# Shaping a minibinder to a helical surface on a DUF6586 protein

A helical surface that mixes tryptophans with glutamines, serine and histidine poses two chemical problems at once. The broad rings offer nonpolar area for a binder to cover, while the polar groups between them need hydrogen-bond partners if they are to give up their water. The target here is such a surface, on a DUF6586 family protein from Simiduia, and the binder is a 67-residue miniprotein with three helices.

Target sequence, possibly one domain of the protein: MSHCQNVVNQQLAWCSTLLERFAAESAPWLKEALLQSLTWHLQIAYSAFLQELAESQRLSCERSSSIMTVISAIPSGRGCPAEFDELKSLELGESWLSVLLARATNPAAVTINPSAQQPCNVIAVSTTGSWSLAEAQQALLALTQLIERNRALGQEC

Starting binder: SKTAFERYVEKEPNAEEFLEKLAKVLNEIAKEQGSEEIKESWRSQIIERAKSFGIKDPEKFLERVLR

Here is the predicted structure of the unmutated complex.
């Protein structure tokens, strides 16, 4: 199992552990902090998965938070894998992934600036502040299933 | 409506105390379930949050909290 695959697996397991602690916790401030931590670790898992994808396609690119960096590393004349196009569509459209990547994990962005203005089209998500538990659970499930599908396709080659 | 973090800041305006409590909880969870690799990833989260709160030396802050 590659280093990137190990990182992905460890982050997903940690996310599950954070959800378990969230369910057992009663203090509202701690429940919110655990959801923010979950968001952070889901983003780390996705970034590690992008590296796993790059390695599987023998691409050399810097660690990134977007599939677009991996796509830009594809040599001229070589086709874009269908799974990269799927991720591009998820990142650019309205999806669980675009919501995950748009989540602010910077507490200063949600604090004490009563005159703060959002740029255009930074989504209703920004105005609500935090994830719901259901949204976080859906993102973990969807990311897990995406990774499993991608790994299964590689085995069929 | 306000997040639990926003309510905490209003009631307990010391962001340093908030991060201290969070780091201790994550450390406890990591001891029960964790690997050293996971420990590094959530430590990076705390350091980044400490930077955004304006804590001068986030790495020394975390070292002190976890001693």

Nothing here has been measured: every structure and outcome is a computed prediction. Each variant is built from the running best and compared with it, and its changes are carried forward only if it takes that place.

## Around the target's W14

The first variant changes F to M at position 5, L to I at position 26 and F to I at position 53. The binder's F5 rests against target P107, L26 only grazes target W14, L18, L34 and S37, and F53 has no lasting contact. Predicted affinity is about level, so the starting design stays. In a shifted pose, I26 meets target W14 and binder S52 reaches target A108, while M5 and I53 hold no steady contact. Gains and losses may cancel.

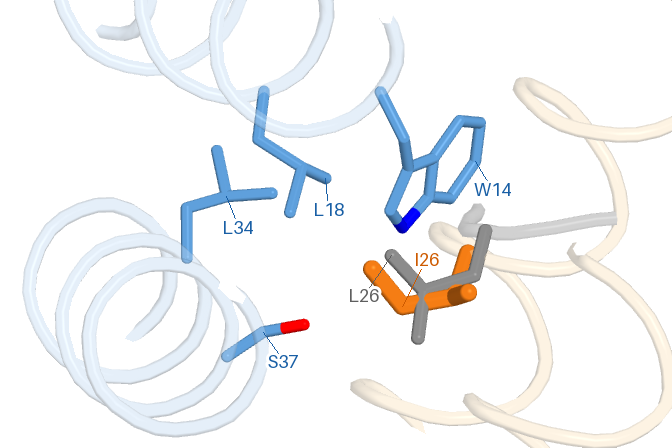
L to I at position 26 beside target W14, L18, L34 and S37, with the old side chain gray, the new one orange and the target's residues blue. In every panel, a dashed line is a polar contact in that particular model; the text goes by what most predictions agree on, which may be fewer bonds.

Next come A to P at position 4, I to L at position 29 and I to V at position 38. Binder A4 is off the interface, I29 lies against target W14 and R21, and I38 meets target Q10, Q11 and W14. The modelled interface improves, making this the running best. P4 stays clear of the target, L29 adds target T17, and V38 keeps Q10 and W14 but leaves Q11. As the binder resettles, its Q33 reaches target W14, its S35 hydrogen-bonds to target Q10, and its E37 meets target V7. Reshaped aliphatic side chains may seat the binder better around the tryptophan, though no single change can be credited.

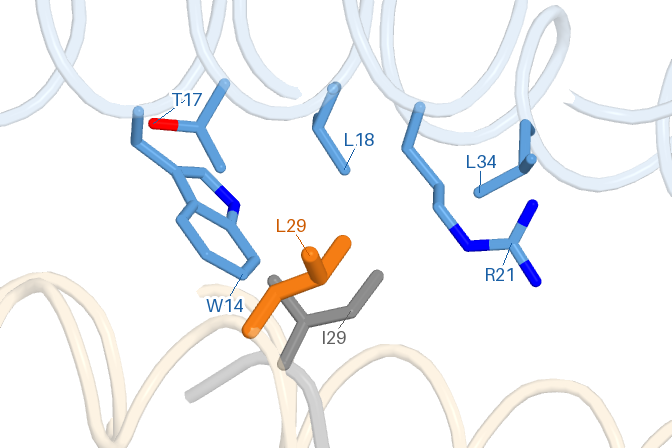
I to L at position 29, with target W14, T17, L18, R21 and L34.

## The polar middle and the edge at target Q36

Three changes follow: Q to L at position 33, S to A at position 41 and Q to S at position 45. Binder Q33 touches target W14 and hydrogen-bonds to T17, S41 bonds to target Q11 and H41, and Q45 bonds to target S37 while lying against W40. Predicted affinity falls sharply, and the binder can no longer be placed with confidence. Leucine and alanine side chains cannot hydrogen-bond, and serine has less reach than glutamine, so polar groups on the target are probably left without partners.

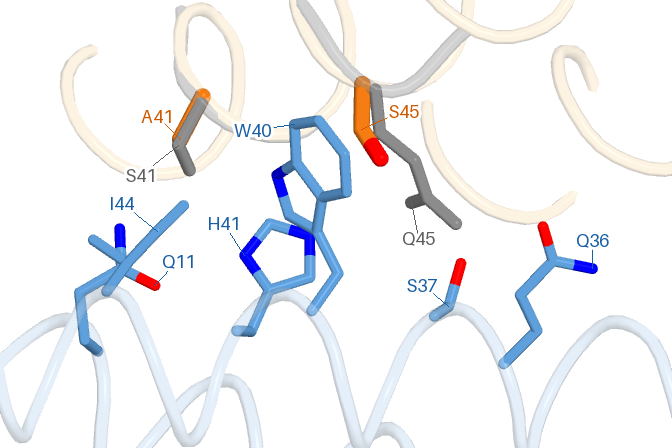
Q to S at position 45 and S to A at position 41, overlaid on the earlier pose, with target Q11, S37, W40 and H41.

Another variant pairs A to V at position 30 with R to K at position 49. The binder's small A30 sits against target W14, and R49 hydrogen-bonds to target Q36. The modelled interface deteriorates severely, leaving no dependable arrangement to inspect. Valine may crowd the tryptophan, and lysine keeps arginine's charge without its bonding geometry, but the effects cannot be separated.

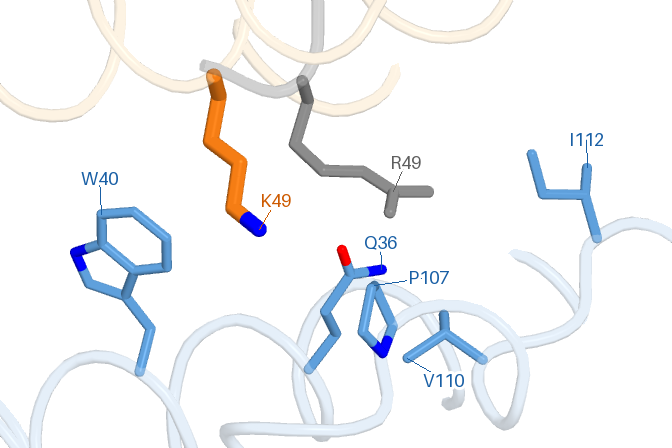
R to K at position 49, overlaid on the earlier pose, with target Q36, W40 and P107.

The next changes are Y to L at position 8, L to M at position 26 and Q to T at position 45. Binder Y8 has no steady contact in the running best, L26 touches target W14, and Q45 spans target S37 and W40. A large fall in predicted affinity follows, and the docking becomes uncertain. Threonine may be too short to replace glutamine's hydrogen bond, although either other change could contribute.

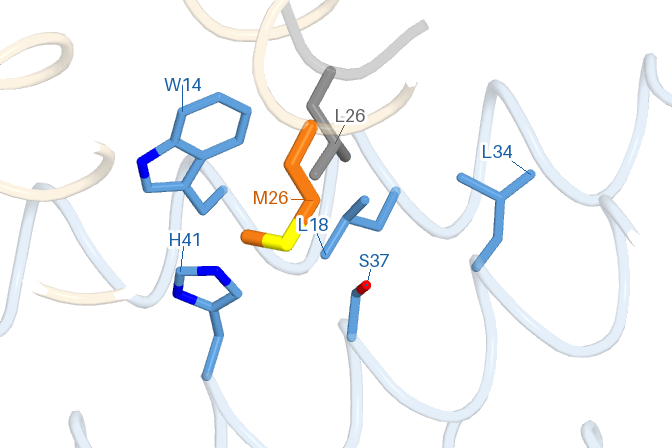
L to M at position 26, with target W14, L18, L34, S37 and H41.

A to V at position 30 returns, now with R to L at position 49, again replacing the binder residues that meet target W14 and Q36. Predicted affinity falls. The binder shifts, with V30 still against target W14 and L49 touching target P107 instead of bonding to Q36. Both variants with V30 lose ground, which casts suspicion on extra bulk there, but the differing sizes of the losses suggest that position 49 matters too.

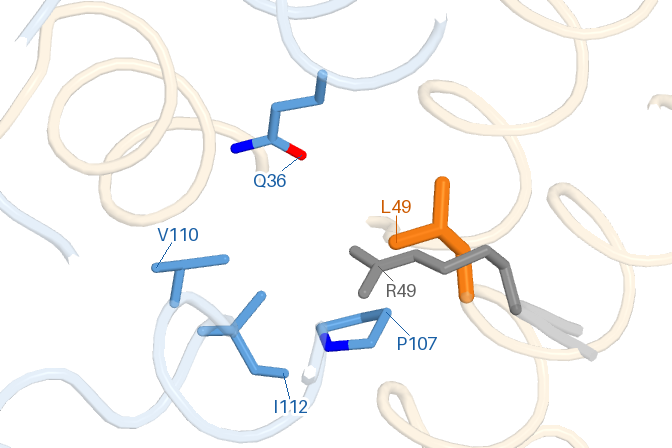
R to L at position 49, with target Q36, P107, V110 and I112.

## From target W14 across to W40

One variant combines L to Q at position 29, E to K at position 48 and R to Q at position 49. Binder L29 covers target W14, T17 and R21, E48 leans on target W40, and R49 bonds to target Q36. The modelled interface deteriorates badly, and no reliable complex emerges. A polar amide probably covers the tryptophan less favorably than leucine does, though the charge changes on the third helix may also count.

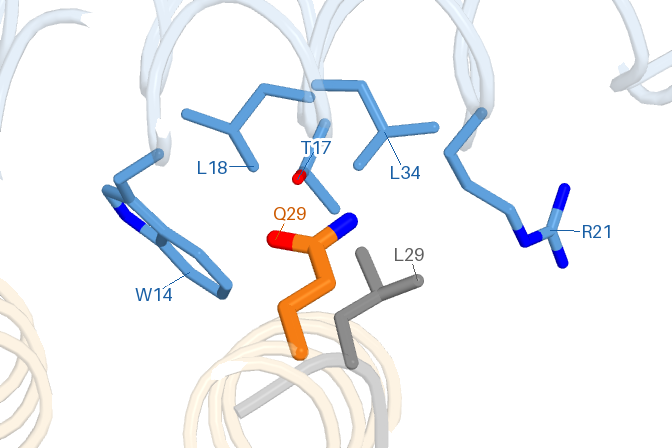
L to Q at position 29, overlaid on the earlier pose, with target W14, T17 and R21.

L to V at position 26 is tried alone, shortening a binder side chain that touches target W14. Predicted affinity falls steeply. V26 only brushes target W14, L34 and S37. In the altered pose, binder Q33 and W42 lose target W14, and Q45 loses its bond to target S37. New contacts, from Q45 to target I44 and from R49 to target W40, do not compensate. Isoleucine was tolerated here in an earlier combination, so size seems a likelier problem than branching: removing one carbon appears to unsettle the whole cluster.

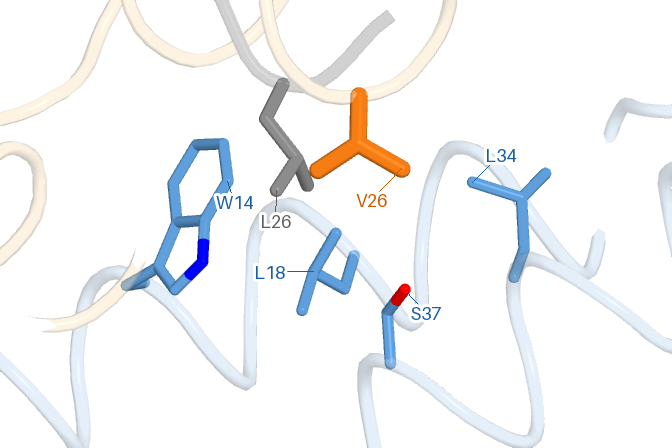
L to V at position 26, with target W14, L18, L34 and S37.

The following variant has L to F at position 29, E to D at position 37 and E to M at position 48. The original binder residues touch, respectively, the target's W14, T17 and R21 patch, its V7 and its W40. The modelled interface deteriorates greatly, and the binder's placement is unresolved. Phenylalanine is hydrophobic, but its rigid ring may not fit where leucine does. The two accompanying changes leave that uncertain.

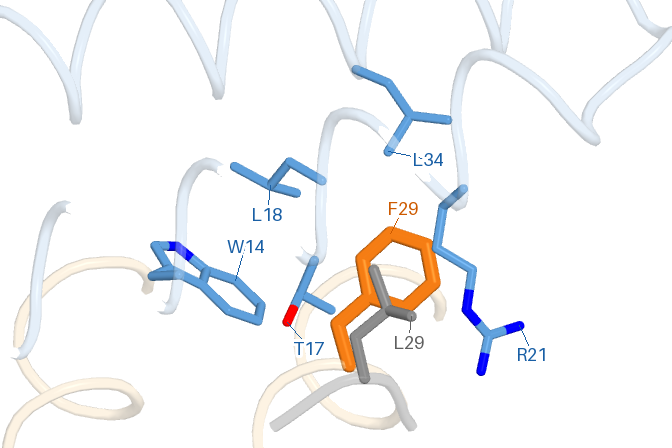
L to F at position 29, with target W14, T17, L18, R21 and L34.

Then T to S at position 3 accompanies R to N at position 49. Binder T3 makes no sustained contact, while R49 bonds to target Q36. Predicted affinity rises, and this variant becomes the running best. The pose moves, yet neither S3 nor N49 engages the target steadily, so the contacts do not explain the gain. The arginine's hydrogen bond is evidently dispensable.

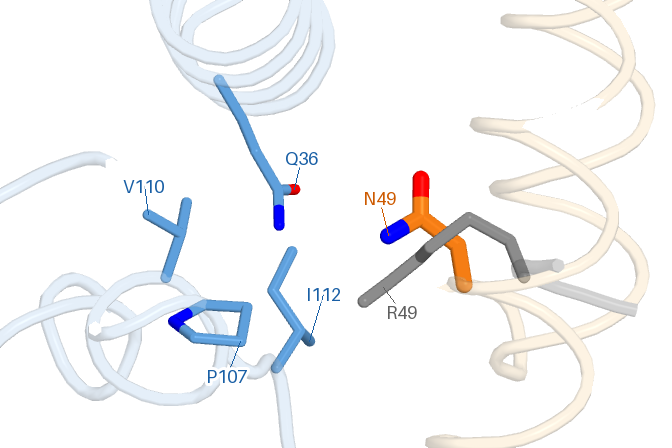
R to N at position 49, with target Q36, P107, V110 and I112.

Two binder leucines change together: L to R at position 26 and L to P at position 29. Both touch target W14, and L29 also meets target T17 and R21. The modelled interface deteriorates drastically, with no trustworthy pose. Arginine brings a charge into a nonpolar cluster, and proline breaks helical hydrogen bonding, so either could be responsible.

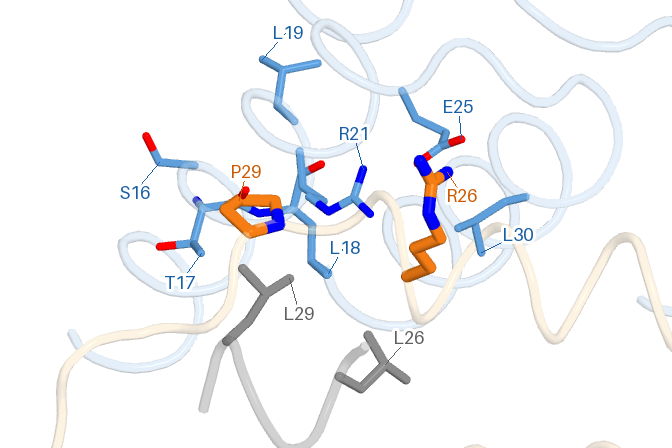
L to R at position 26 and L to P at position 29, overlaid on the earlier pose, with target T17, L18, R21 and L30.

## The ends of the site, at target W29 and V7

Y to F at position 8 comes with F to I at position 18. Binder Y8 has no firm contact, and F18 rests on target W29 and A33. Predicted affinity hardly moves, so neither change is kept. F8 now reaches target W29, and I18 keeps W29 but loses A33. With the binder repositioned, its F5 touches target Q36 and its N49 hydrogen-bonds to the same residue. Coverage gained at one position may offset coverage lost at the other.

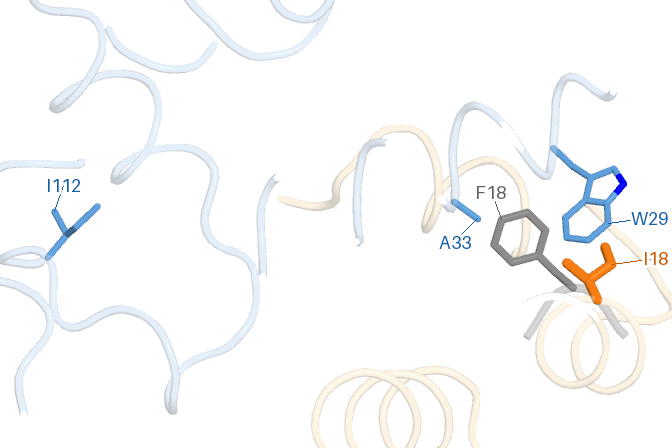
F to I at position 18, with target W29, A33 and I112.

At the opposite end, E to M at position 37 replaces a binder residue touching target V7 and Q10. The modelled interface holds about steady, and the running best stands. M37 retains only target V7, and binder S35 loses its packing against target Q10. The shift also brings binder Y8 against target P28 and W29, with a hydrogen bond to the backbone of W29. This peripheral position seems not to need its charge.

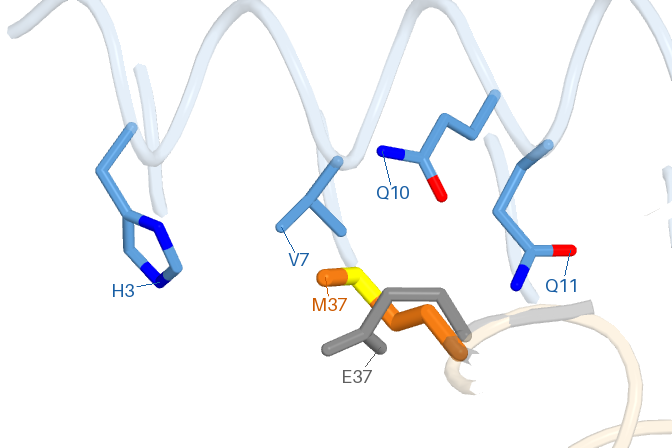
E to M at position 37, with target H3, V7, Q10 and Q11.

## The center of the site

L to N at position 29 is a lone change to the binder residue covering target W14, T17 and R21. Predicted affinity falls dramatically, and no convincing binding mode remains. Asparagine resembles leucine in outline but is polar and less suited to a helix. Together with the glutamine, phenylalanine and proline variants, this suggests a need for an aliphatic side chain of about leucine's size.

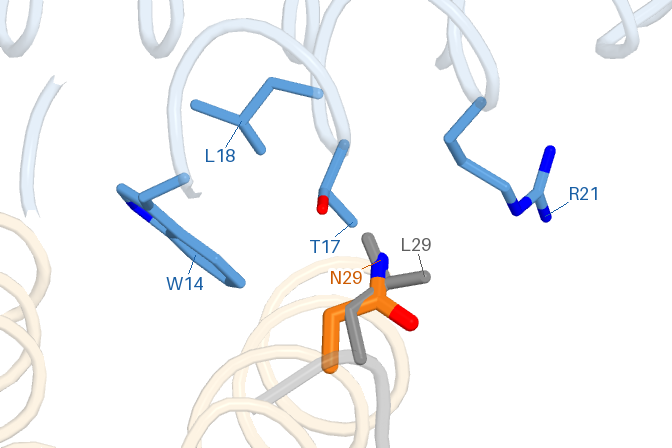
L to N at position 29, overlaid on the earlier pose, with target W14, T17, L18 and R21.

Next are S to Y at position 41 and Q to M at position 45. Binder S41 hydrogen-bonds to target Q11 and H41, while Q45 bonds to target S37 and H41 and lies along W40. The modelled interface deteriorates markedly, and the complex is poorly defined. Tyrosine is probably too large for serine's place, and methionine has glutamine's reach without its amide. Every variant altering position 41 or 45 has fared much worse, though neither position has been changed alone.

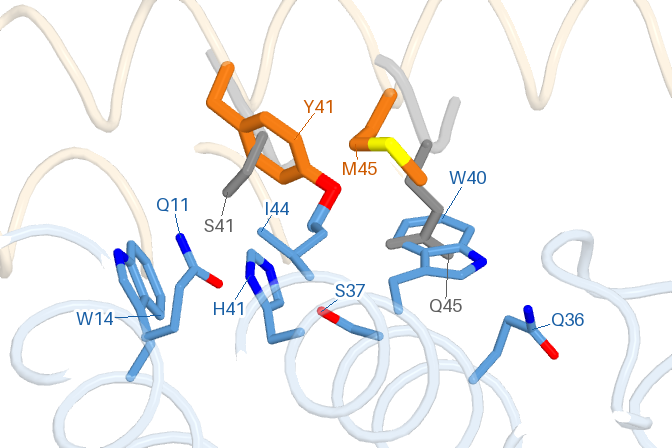
S to Y at position 41 and Q to M at position 45, with target Q11, S37, W40 and H41.

## Along target W29, A33 and W40

Y to M at position 8 replaces a binder residue with no stable target contact. The modelled interface improves, and this becomes the running best. M8 lies against target W29 and E32, and the adjusted pose lets binder S3 and N49 both hydrogen-bond to target Q36. Methionine's flexible, unbranched chain may follow this surface especially well. Hydrophobicity alone seems insufficient, since the variants with leucine or phenylalanine here brought no gain, although both carried other changes.

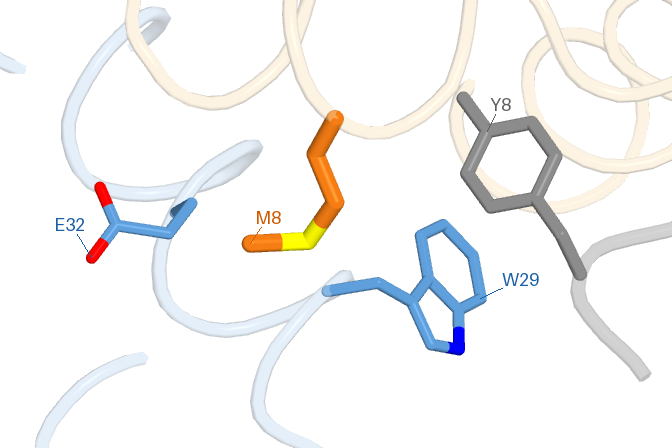
Y to M at position 8, with the old binder overlaid on the new pose, beside target W29 and E32.

L to E at position 22 alters the binder residue resting on target A33. Predicted affinity falls a long way, and the binder's position becomes doubtful. An alanine methyl group offers a carboxylate no partner, so the likely cost is stripping water from a charge with nothing in return.

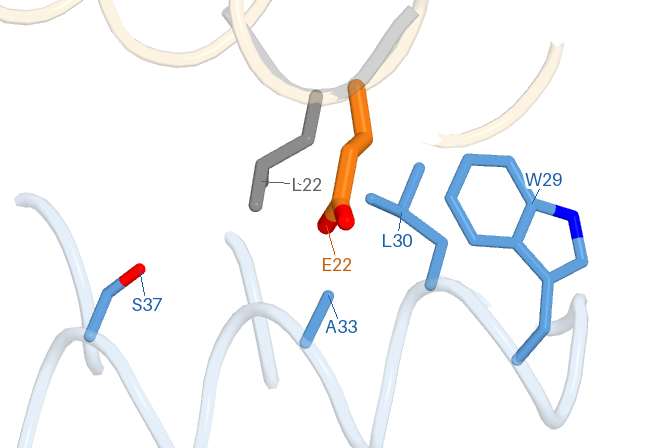
L to E at position 22, overlaid on the earlier pose, with target W29, L30, A33 and S37.

Another variant joins E to R at position 6, F to L at position 18 and E to D at position 48. Binder E6 skims target Q36, F18 touches target W29, and E48 meets target W40. The modelled interface deteriorates, and the changes are dropped. L18 and D48 keep their tryptophan contacts, R6 just reaches target P107, and binder V25 gains target L30. However, binder S3 loses target Q36, including the hydrogen bond. That loss, or thinner coverage by the shorter side chains, may explain the decline.

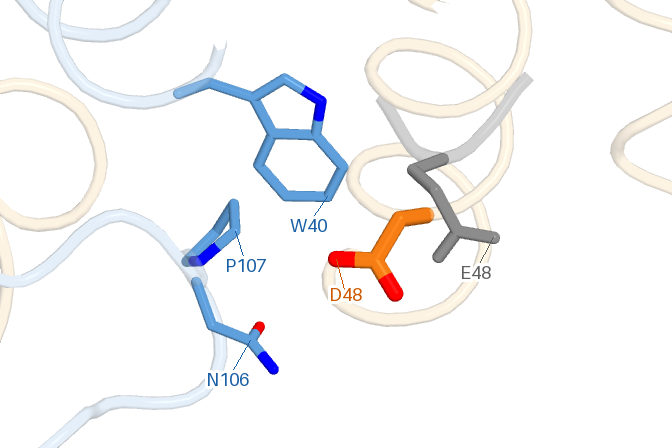
E to D at position 48, with target W40, N106 and P107.

## What this target wants from a binder

The best design overall carries S3, P4, M8, L29, V38 and N49 in place of the starting residues. Its predicted affinity is far higher than that of the starting binder, and its interface is modelled with confidence.

Final binder: SKSPFERMVEKEPNAEEFLEKLAKVLNELAKEQGSEEVKESWRSQIIENAKSFGIKDPEKFLERVLR

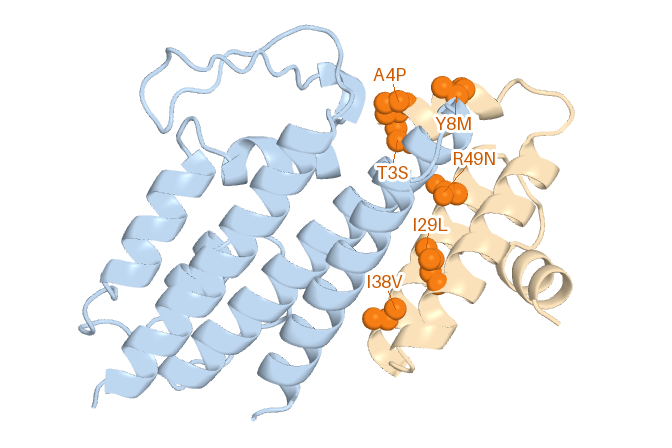
The final complex, with the target pale blue, the binder pale orange and the side chains that differ from the start as orange spheres.

The predictions favor a closely fitted cluster around target W14, made from binder L26, L29, A30, Q33, V38 and W42. Positions 26 and 29 appear to need leucine-sized aliphatic side chains, and position 30 probably does best staying small. At target W29 and A33, they favor nonpolar cover from binder F5, F18 and L22, with flexible methionine at position 8.

Polar contacts complete the modelled interface. Binder Q33 bonds to target T17, S35 to target Q10, S41 to target Q11 and H41, and Q45 to target S37. A small hydroxyl at position 41 and a long amide at position 45 look worth preserving, though that evidence comes from combined changes. At the edge, the neutral S3 and N49 of the binder share target Q36, and position 37 accepts either glutamate or methionine.

The clearest things to avoid, according to the predictions, are a charge at binder position 22, a smaller side chain at 26 and a polar one at 29. Combined changes also argue against proline or a ring at 29, and against removing the hydrogen-bonding groups in the middle of the site.